# Side-chain swaps in a minibinder against a Desulfurococcus protein

The target was a putative transcriptional regulatory protein from Desulfurococcus.

Target sequence: MKYGLLTEKQYLVLKYRAQGLTQEEIARILGISRSTIAVIEKSALRKIRMAEETIRLYRLLHAAGYIDIPAGTHMAEIPGMLIKKADELGIKLKGDFNLIYGQLRLLIGARVTRLPRYVRAVIHSDGSYEFYLLT

Starting minibinder sequence: MEEMLKLLREMREYLKKLKNPEAREELERFIALVVEVRAELMEGGTEEDYEVNERAFREQFERFKRRVQ

This is the structural model for those sequences.
């Protein structure tokens, strides 16, 4: 488990990419072709996406509650919807109106007034919450 | 007079009465958010955007007051 789901080569490739190196530069360092680096990177990123989905599914199975927020809902209404749901569940959120609204602005965009797509907001028993942009 | 400006004045008056430093900081942050959103709406917001935001912010201010009393 030293590199989780990643092989050592996959980890190294992602590490160099994070440092700003191109695939050609990584190829020179590791002594293998650029096309091989591209395959390794693609495989590593696929593993990352699969792990993210697995964690999302696990968290949904253990959610204390959730709300489904349709596209077109005004951004200003969403923090109140989340707070009301938490109150109904008897859960003290780990965030206030300001933090929730700020997180939405970071996720969706500061100047967006209405949700461009469906969002699921999940509340956990410890008061943590997440927003998932679902297609 | 614009309802968001009226709300801001109400919040600033309430802030003068608050003694608890943590509550004061919370309200100050909320006032700053409302000012920022209002400025953004002035650049391209519709009348509905103003109304929905003012309603949401007023509801939150009332919730804040109930909690700190």
């Amino acid at each position: 488990m030293k590199y989780g789901l990643l092989t050592e080569k996959q980890y190294l490739v992602l590490k160099y990419r994070a440092q700003g190196l191109t695939q050609e530069e990584i190829a020179r360092i590791l002594g293998i072709s650029r096309s091989t680096i591209a395959v390794i990177e693609k495989s590593a990123l696929r593993k990352i996406r699969m792990a993210e989905e697995t964690i999302r599914l696990y968290r949904l199975l253990h959610a204390a509650g959730y709300i489904d927020i349709p596209a077109g809902t005004h951004m200003a209404e969403i923090p109140g919807m989340l707070i009301k749901k938490a109150d109904e569940l008897g859960i003290k959120l780990k965030g206030d109106f300001n933090l929730i609204y700020g997180q939405l602005r970071l996720l969706i965009g500061a100047r967006v007034t209405r949700l461009p797509r469906y969002v699921r907001a999940v509340i956990h028993s410890d008061g943590s919450y997440e927003f998932y942009l679902l297609t | 007079m614009e309802e968001m400006l009226k709300l801001l004045r109400e919040m600033r008056e309430y802030l003068k009465k608050l003694k608890n430093p943590e509550a004061r900081e919370e309200l100050e942050r909320f006032i700053a958010l409302v000012v920022e959103v209002r400025a953004e709406l002035m650049e391209g917001g519709t009348e509905e955007d103003y109304e929905v935001n003012e309603r949401a912010f007023r509801e939150q201010f009332e919730r804040f007051k109930r909690r700190v009393q």

Nothing was measured experimentally; all structures and binding outcomes were computational predictions.

## 1. Glu43Ala

The Glu43Ala swap in binder helix 2 left predicted affinity essentially unchanged. The starting design could not be placed reliably on the target, and Ala43 found no lasting partner in the mutant. The start remained the running best.

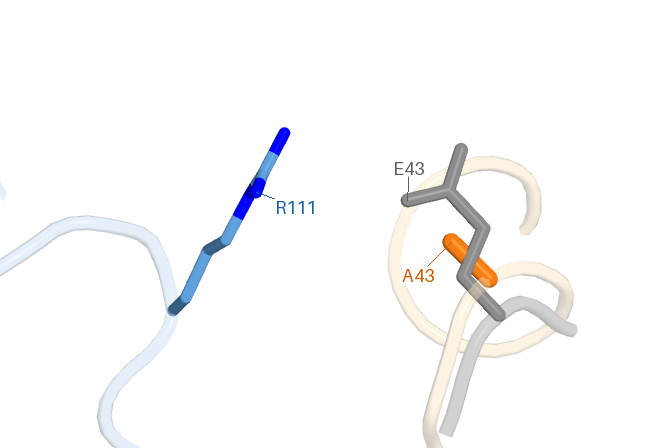
Glu43Ala is shown with target Arg111, with the old side chain gray, the new one orange and the target blue. Each close-up shows one of several predicted models, with close polar atoms joined by dashes; only those that persist from model to model count as bonds in the text.

## 2. Asn53Tyr

With Asn53Tyr in helix 3, predicted affinity rose sharply. The binder now adopted a defined pose, in which Tyr53 lay against target His74, Ala76 and Tyr101 and hydrogen-bonded to Tyr101. The large ring and its hydroxyl probably engaged a surface that the shorter asparagine could not. This mutant became the running best.

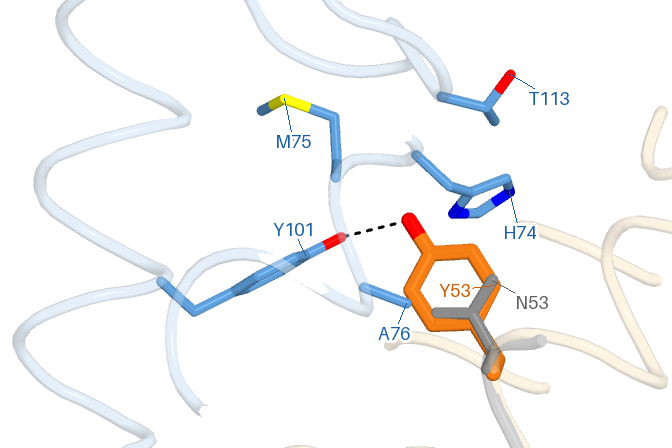
Asn53Tyr is shown with target His74, Ala76 and Tyr101.

## 3. Phe30His

Phe30His in helix 2 performed on a par with the running best in silico and was not kept. Histidine preserved the contact with target Phe97 and added a hydrogen bond to target Asn98. Binder Arg29 lost its backbone hydrogen bond to that same residue, so gain and loss may have cancelled.

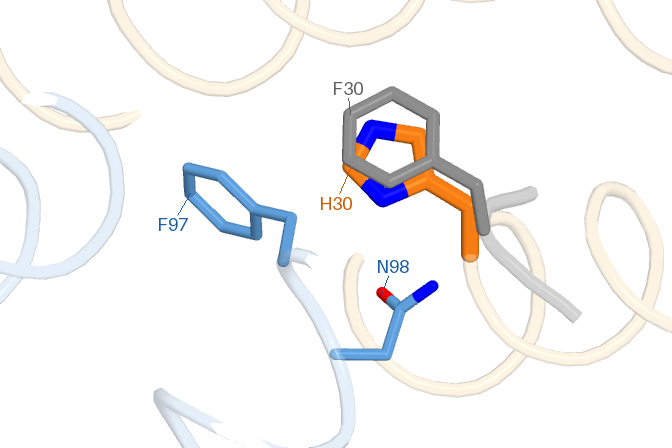
Phe30His is shown with target Phe97 and Asn98.

## 4. Ala56Gly

Ala56Gly in helix 3 was predicted to destabilize the complex severely. Alanine had rested against target Ala76, whereas glycine only grazed target Ala76 and Phe97. Removing the methyl group probably left a gap, and glycine's flexibility may also have weakened the helix.

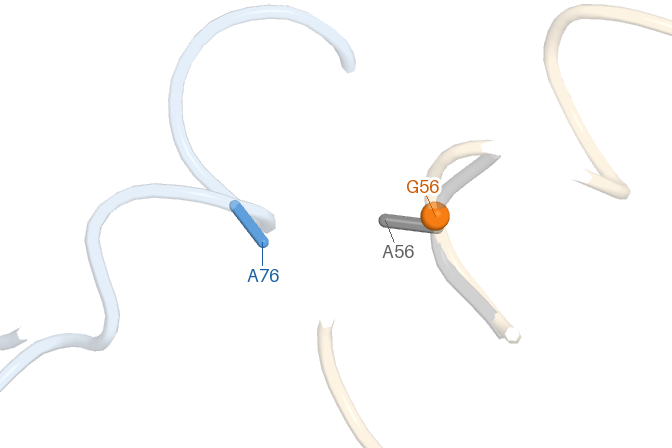
Ala56Gly is shown with target Ala76.

## 5. Asp49Leu

Predicted affinity fell steeply with Asp49Leu in helix 3. Aspartate had hydrogen-bonded to target His74 and touched target Thr113; with leucine, no reliable binding arrangement emerged. A hydrocarbon side chain cannot make that bond and probably suited this polar patch poorly.

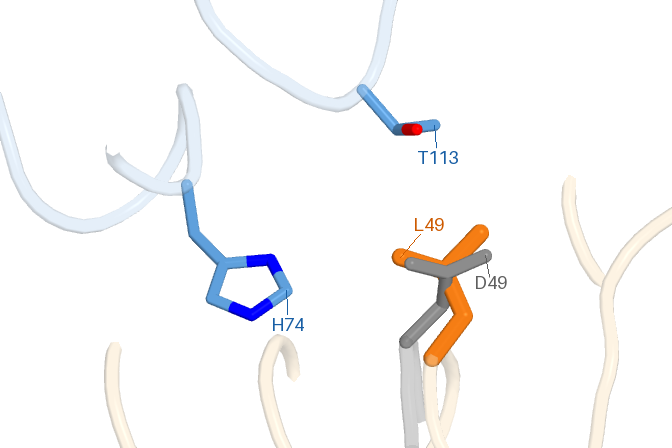
Asp49Leu is shown with target His74 and Thr113.

## 6. Phe30Asn, Glu47Ala and Tyr53Glu

The mutant combining Phe30Asn, Glu47Ala and Tyr53Glu greatly underperformed in silico. Its placement became uncertain without the rings that had met target Phe97 and the patch around target Tyr101. Binder Glu47 had lacked a consistent partner. Burying a charge at position 53 may have been costly, but that swap was not tested alone.

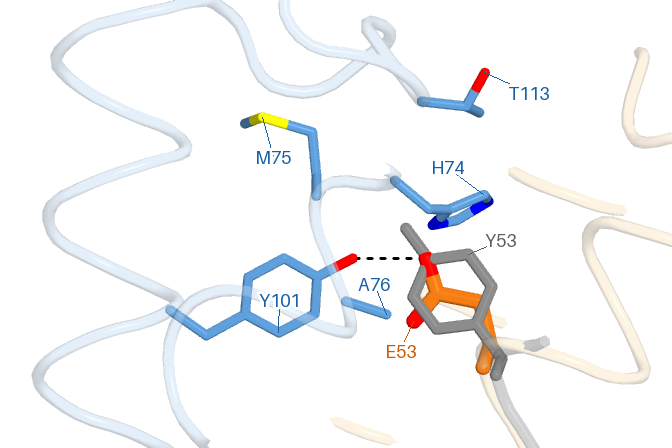
Tyr53Glu is shown with target His74, Ala76 and Tyr101.

## 7. Leu33Arg

Leu33Arg in helix 2 made little difference to predicted binding and was set aside. Leucine had contacted target Phe97, Asn98 and Tyr101. Arginine retained the latter two and hydrogen-bonded to Asn98, but brought its positive charge near target Arg105, whose salt bridge to binder Glu36 disappeared. These effects plausibly offset each other.

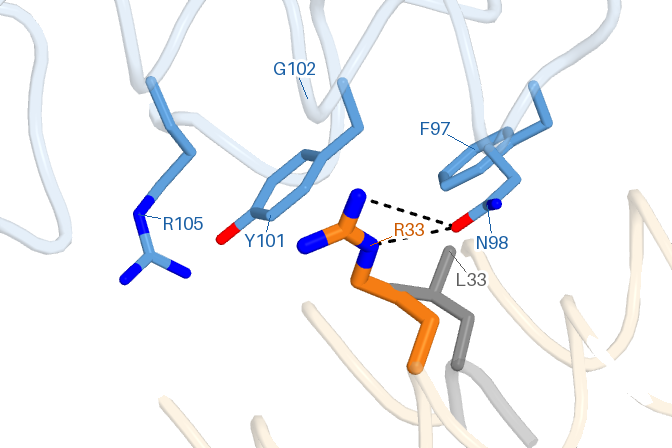
Leu33Arg is shown with target Phe97, Asn98, Tyr101 and Arg105.

## 8. Phe30Asn, Val52Ile and Tyr53Ala

Together, Phe30Asn, Val52Ile and Tyr53Ala left predicted affinity about level, and the running best stood. Asn30 and Ala53 only brushed the target, while Ile52 kept valine's contacts. Binder Glu43 and Glu48 lost salt bridges, but Glu40 gained one with target Arg111, and binder Leu41 met target Thr113. The contacts did not clearly explain why losing both rings was tolerated.

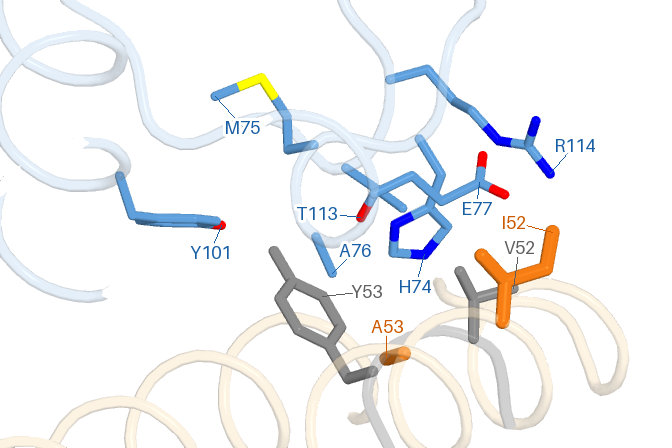
Tyr53Ala and Val52Ile are shown with target His74, Ala76, Glu77 and Tyr101.

## 9. Glu26Tyr, Tyr53Thr and Gln60Met

Glu26Tyr, Tyr53Thr and Gln60Met were jointly predicted to impair binding greatly. Tyr26 replaced a like-charge approach to target Asp96 with packing, and Met60 touched target Phe97 as glutamine had. Thr53 reached target Ala76 but not His74 or Tyr101. That loss may have contributed, although mutant 8 had tolerated an even smaller residue there.

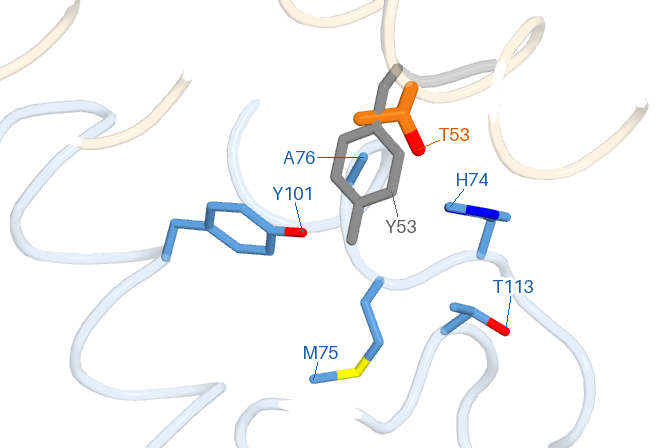
Tyr53Thr is shown with target His74, Ala76 and Tyr101.

## 10. Val52Ile

Alone, Val52Ile in helix 3 was neutral in silico and was not carried forward. Both side chains sat against target His74 and Glu77, suggesting that the extra carbon was accommodated but added little.

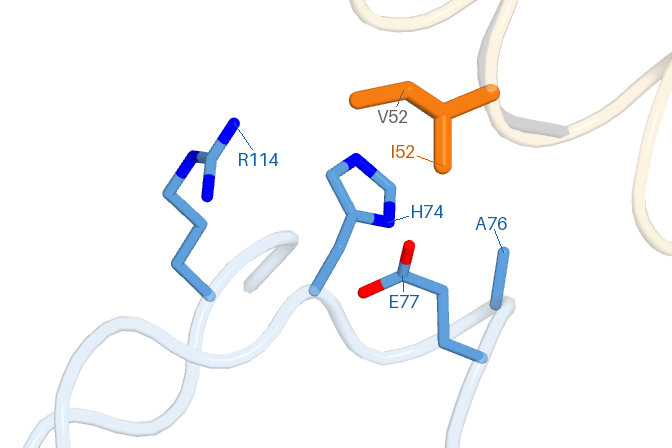
Val52Ile is shown with target His74 and Glu77.

## 11. Leu33Met, Glu48Tyr and Ala56Met

A large fall in predicted affinity followed Leu33Met, Glu48Tyr and Ala56Met. No dependable pose remained. Tyrosine could not reproduce the salt bridge from binder Glu48 to target Arg114, and Met56 may have been too bulky beside target Ala76. Neither effect could be separated from that of replacing Leu33.

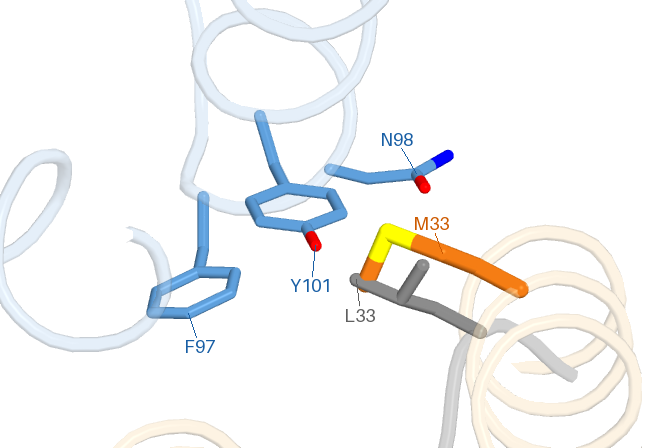
Leu33Met is shown with target Phe97, Asn98 and Tyr101.

## 12. Arg29Met, Val52Leu and Phe57Leu

The combination of Arg29Met, Val52Leu and Phe57Leu was predicted to destabilize the complex strongly. Met29 kept the backbone hydrogen bond to target Asn98 but lost the salt bridge to target Asp96. Leu52 no longer reached target Glu77. Leu57 still met target Phe97, though binder Phe30 did not. Lost charge pairing and looser packing may both have mattered.

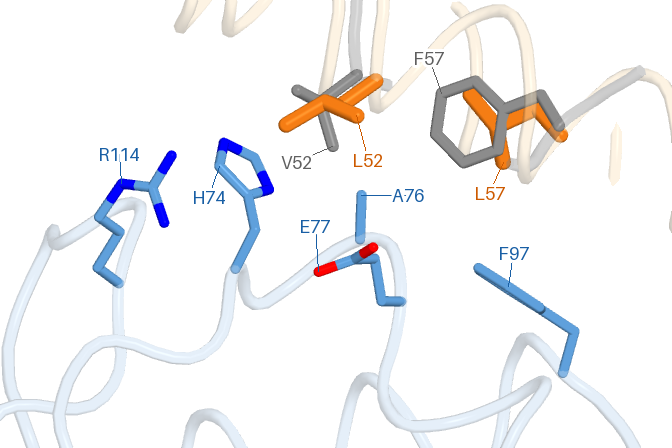
Val52Leu and Phe57Leu are shown with target His74, Glu77 and Phe97.

## 13. Phe30Ile, Asp49Arg and Gln60Val

With Phe30Ile, Asp49Arg and Gln60Val, the mutant underperformed by a wide margin in silico. Its position on the target was unresolved. Two swaps altered residues that had touched target Phe97, and the third replaced the acidic partner of target His74 with a long cation. The result was consistent with a need for Asp49, without isolating it.

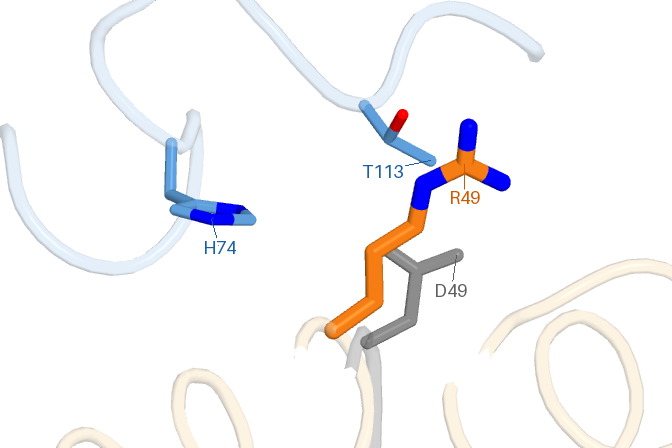
Asp49Arg is shown with target His74 and Thr113.

## 14. Phe30Val, Glu43Lys and Gln60His

Predicted affinity fell with Phe30Val, Glu43Lys and Gln60His. His60 stayed against target Phe97, but the shorter Val30 lost that contact. The charge reversal at position 43 removed a salt bridge to target Arg111. Either loss could have contributed.

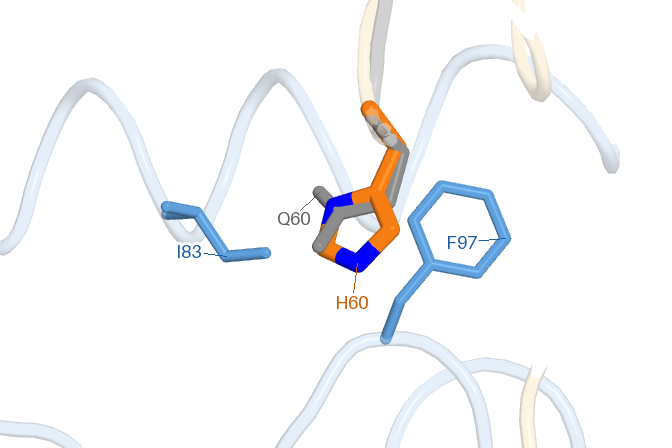
Gln60His is shown with target Ile83 and Phe97.

## 15. Lys6Glu, Leu33Phe and Gln60Asn

Lys6Glu, Leu33Phe and Gln60Asn were together predicted to improve binding, and all three entered the running best. Position 6 in helix 1 had no persistent target contact before or after. Phe33 retained leucine's partners, and Asn60 stayed against target Phe97. Binder Ala56 now also reached Phe97, binder Asp49 gained a hydrogen bond to target Thr113, and binder Glu40 met target Arg111, although binder Glu36 lost its salt bridge. A larger ring beside a shorter amide may have allowed a closer fit, but no single swap could be credited.

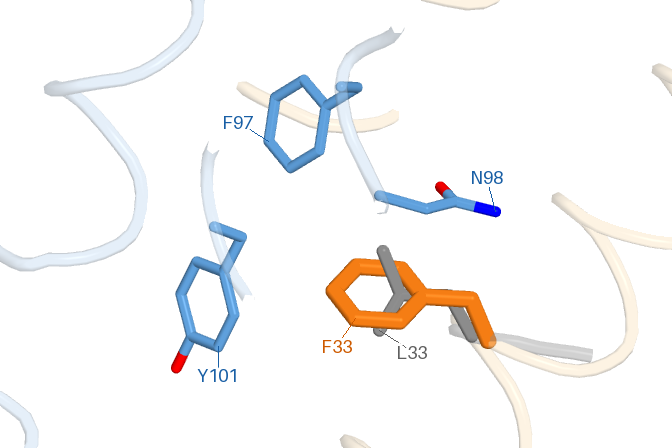
Leu33Phe is shown with target Phe97, Asn98 and Tyr101.

## 16. Phe30His

On the new running best, Phe30His underperformed in silico and was dropped. Unlike in mutant 3, histidine lost the contact with target Phe97 and only skimmed target Asp96 and Asn98. Its effect apparently depended on the neighbouring binder residues.

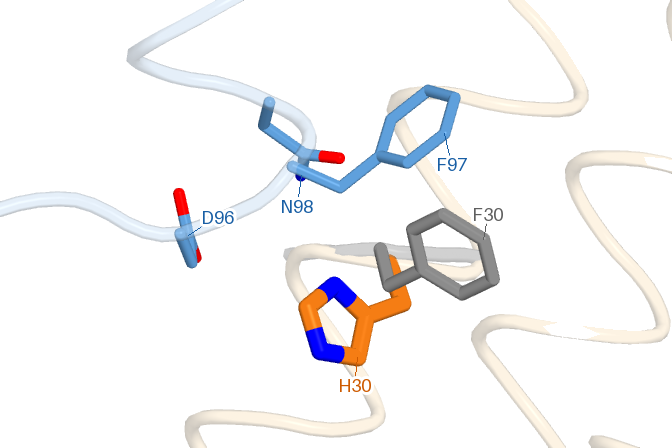
Phe30His is shown with target Asp96, Phe97 and Asn98.

## Final design and target preferences

The overall best was mutant 15, which carried Lys6Glu, Leu33Phe, Asn53Tyr and Gln60Asn and far outperformed the start in silico, with a confidently modelled interface.

Final sequence: MEEMLELLREMREYLKKLKNPEAREELERFIAFVVEVRAELMEGGTEEDYEVYERAFRENFERFKRRVQ

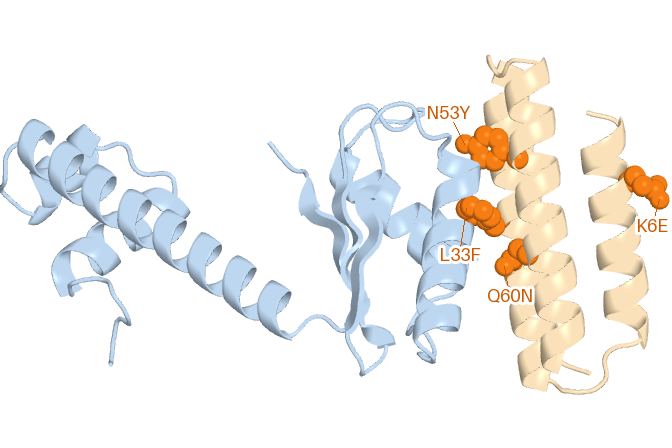
The final complex is shown with the target pale blue, the binder pale orange and side chains that differ from the start as orange spheres.

The predictions favored an interface carried by binder helices 2 and 3, with Phe30, Phe33 and Phe57 clustered around target Phe97 and Asn60 alongside. Tyrosine at binder position 53, facing target His74, Ala76 and Tyr101, gave the only gain from a single swap, although alanine was tolerated in one combination. Position 56 favored alanine, and position 52 accepted valine or isoleucine.

Around this core, the predictions favored binder Asp49 as a hydrogen-bond partner for target His74 and Thr113. Binder Arg29 and Arg63 paired with target Asp96 and Asp87, and binder Glu40, Glu43 and Glu48 with target Arg105, Arg111 and Arg114, though the value of each bridge was not isolated.

Swaps predicted to be worth avoiding were glycine at 56, leucine at 49 and, in the final background, histidine at 30. Combined mutants argued more tentatively against bulk at 56, a negative charge at 53, and removing or reversing the complementary charges.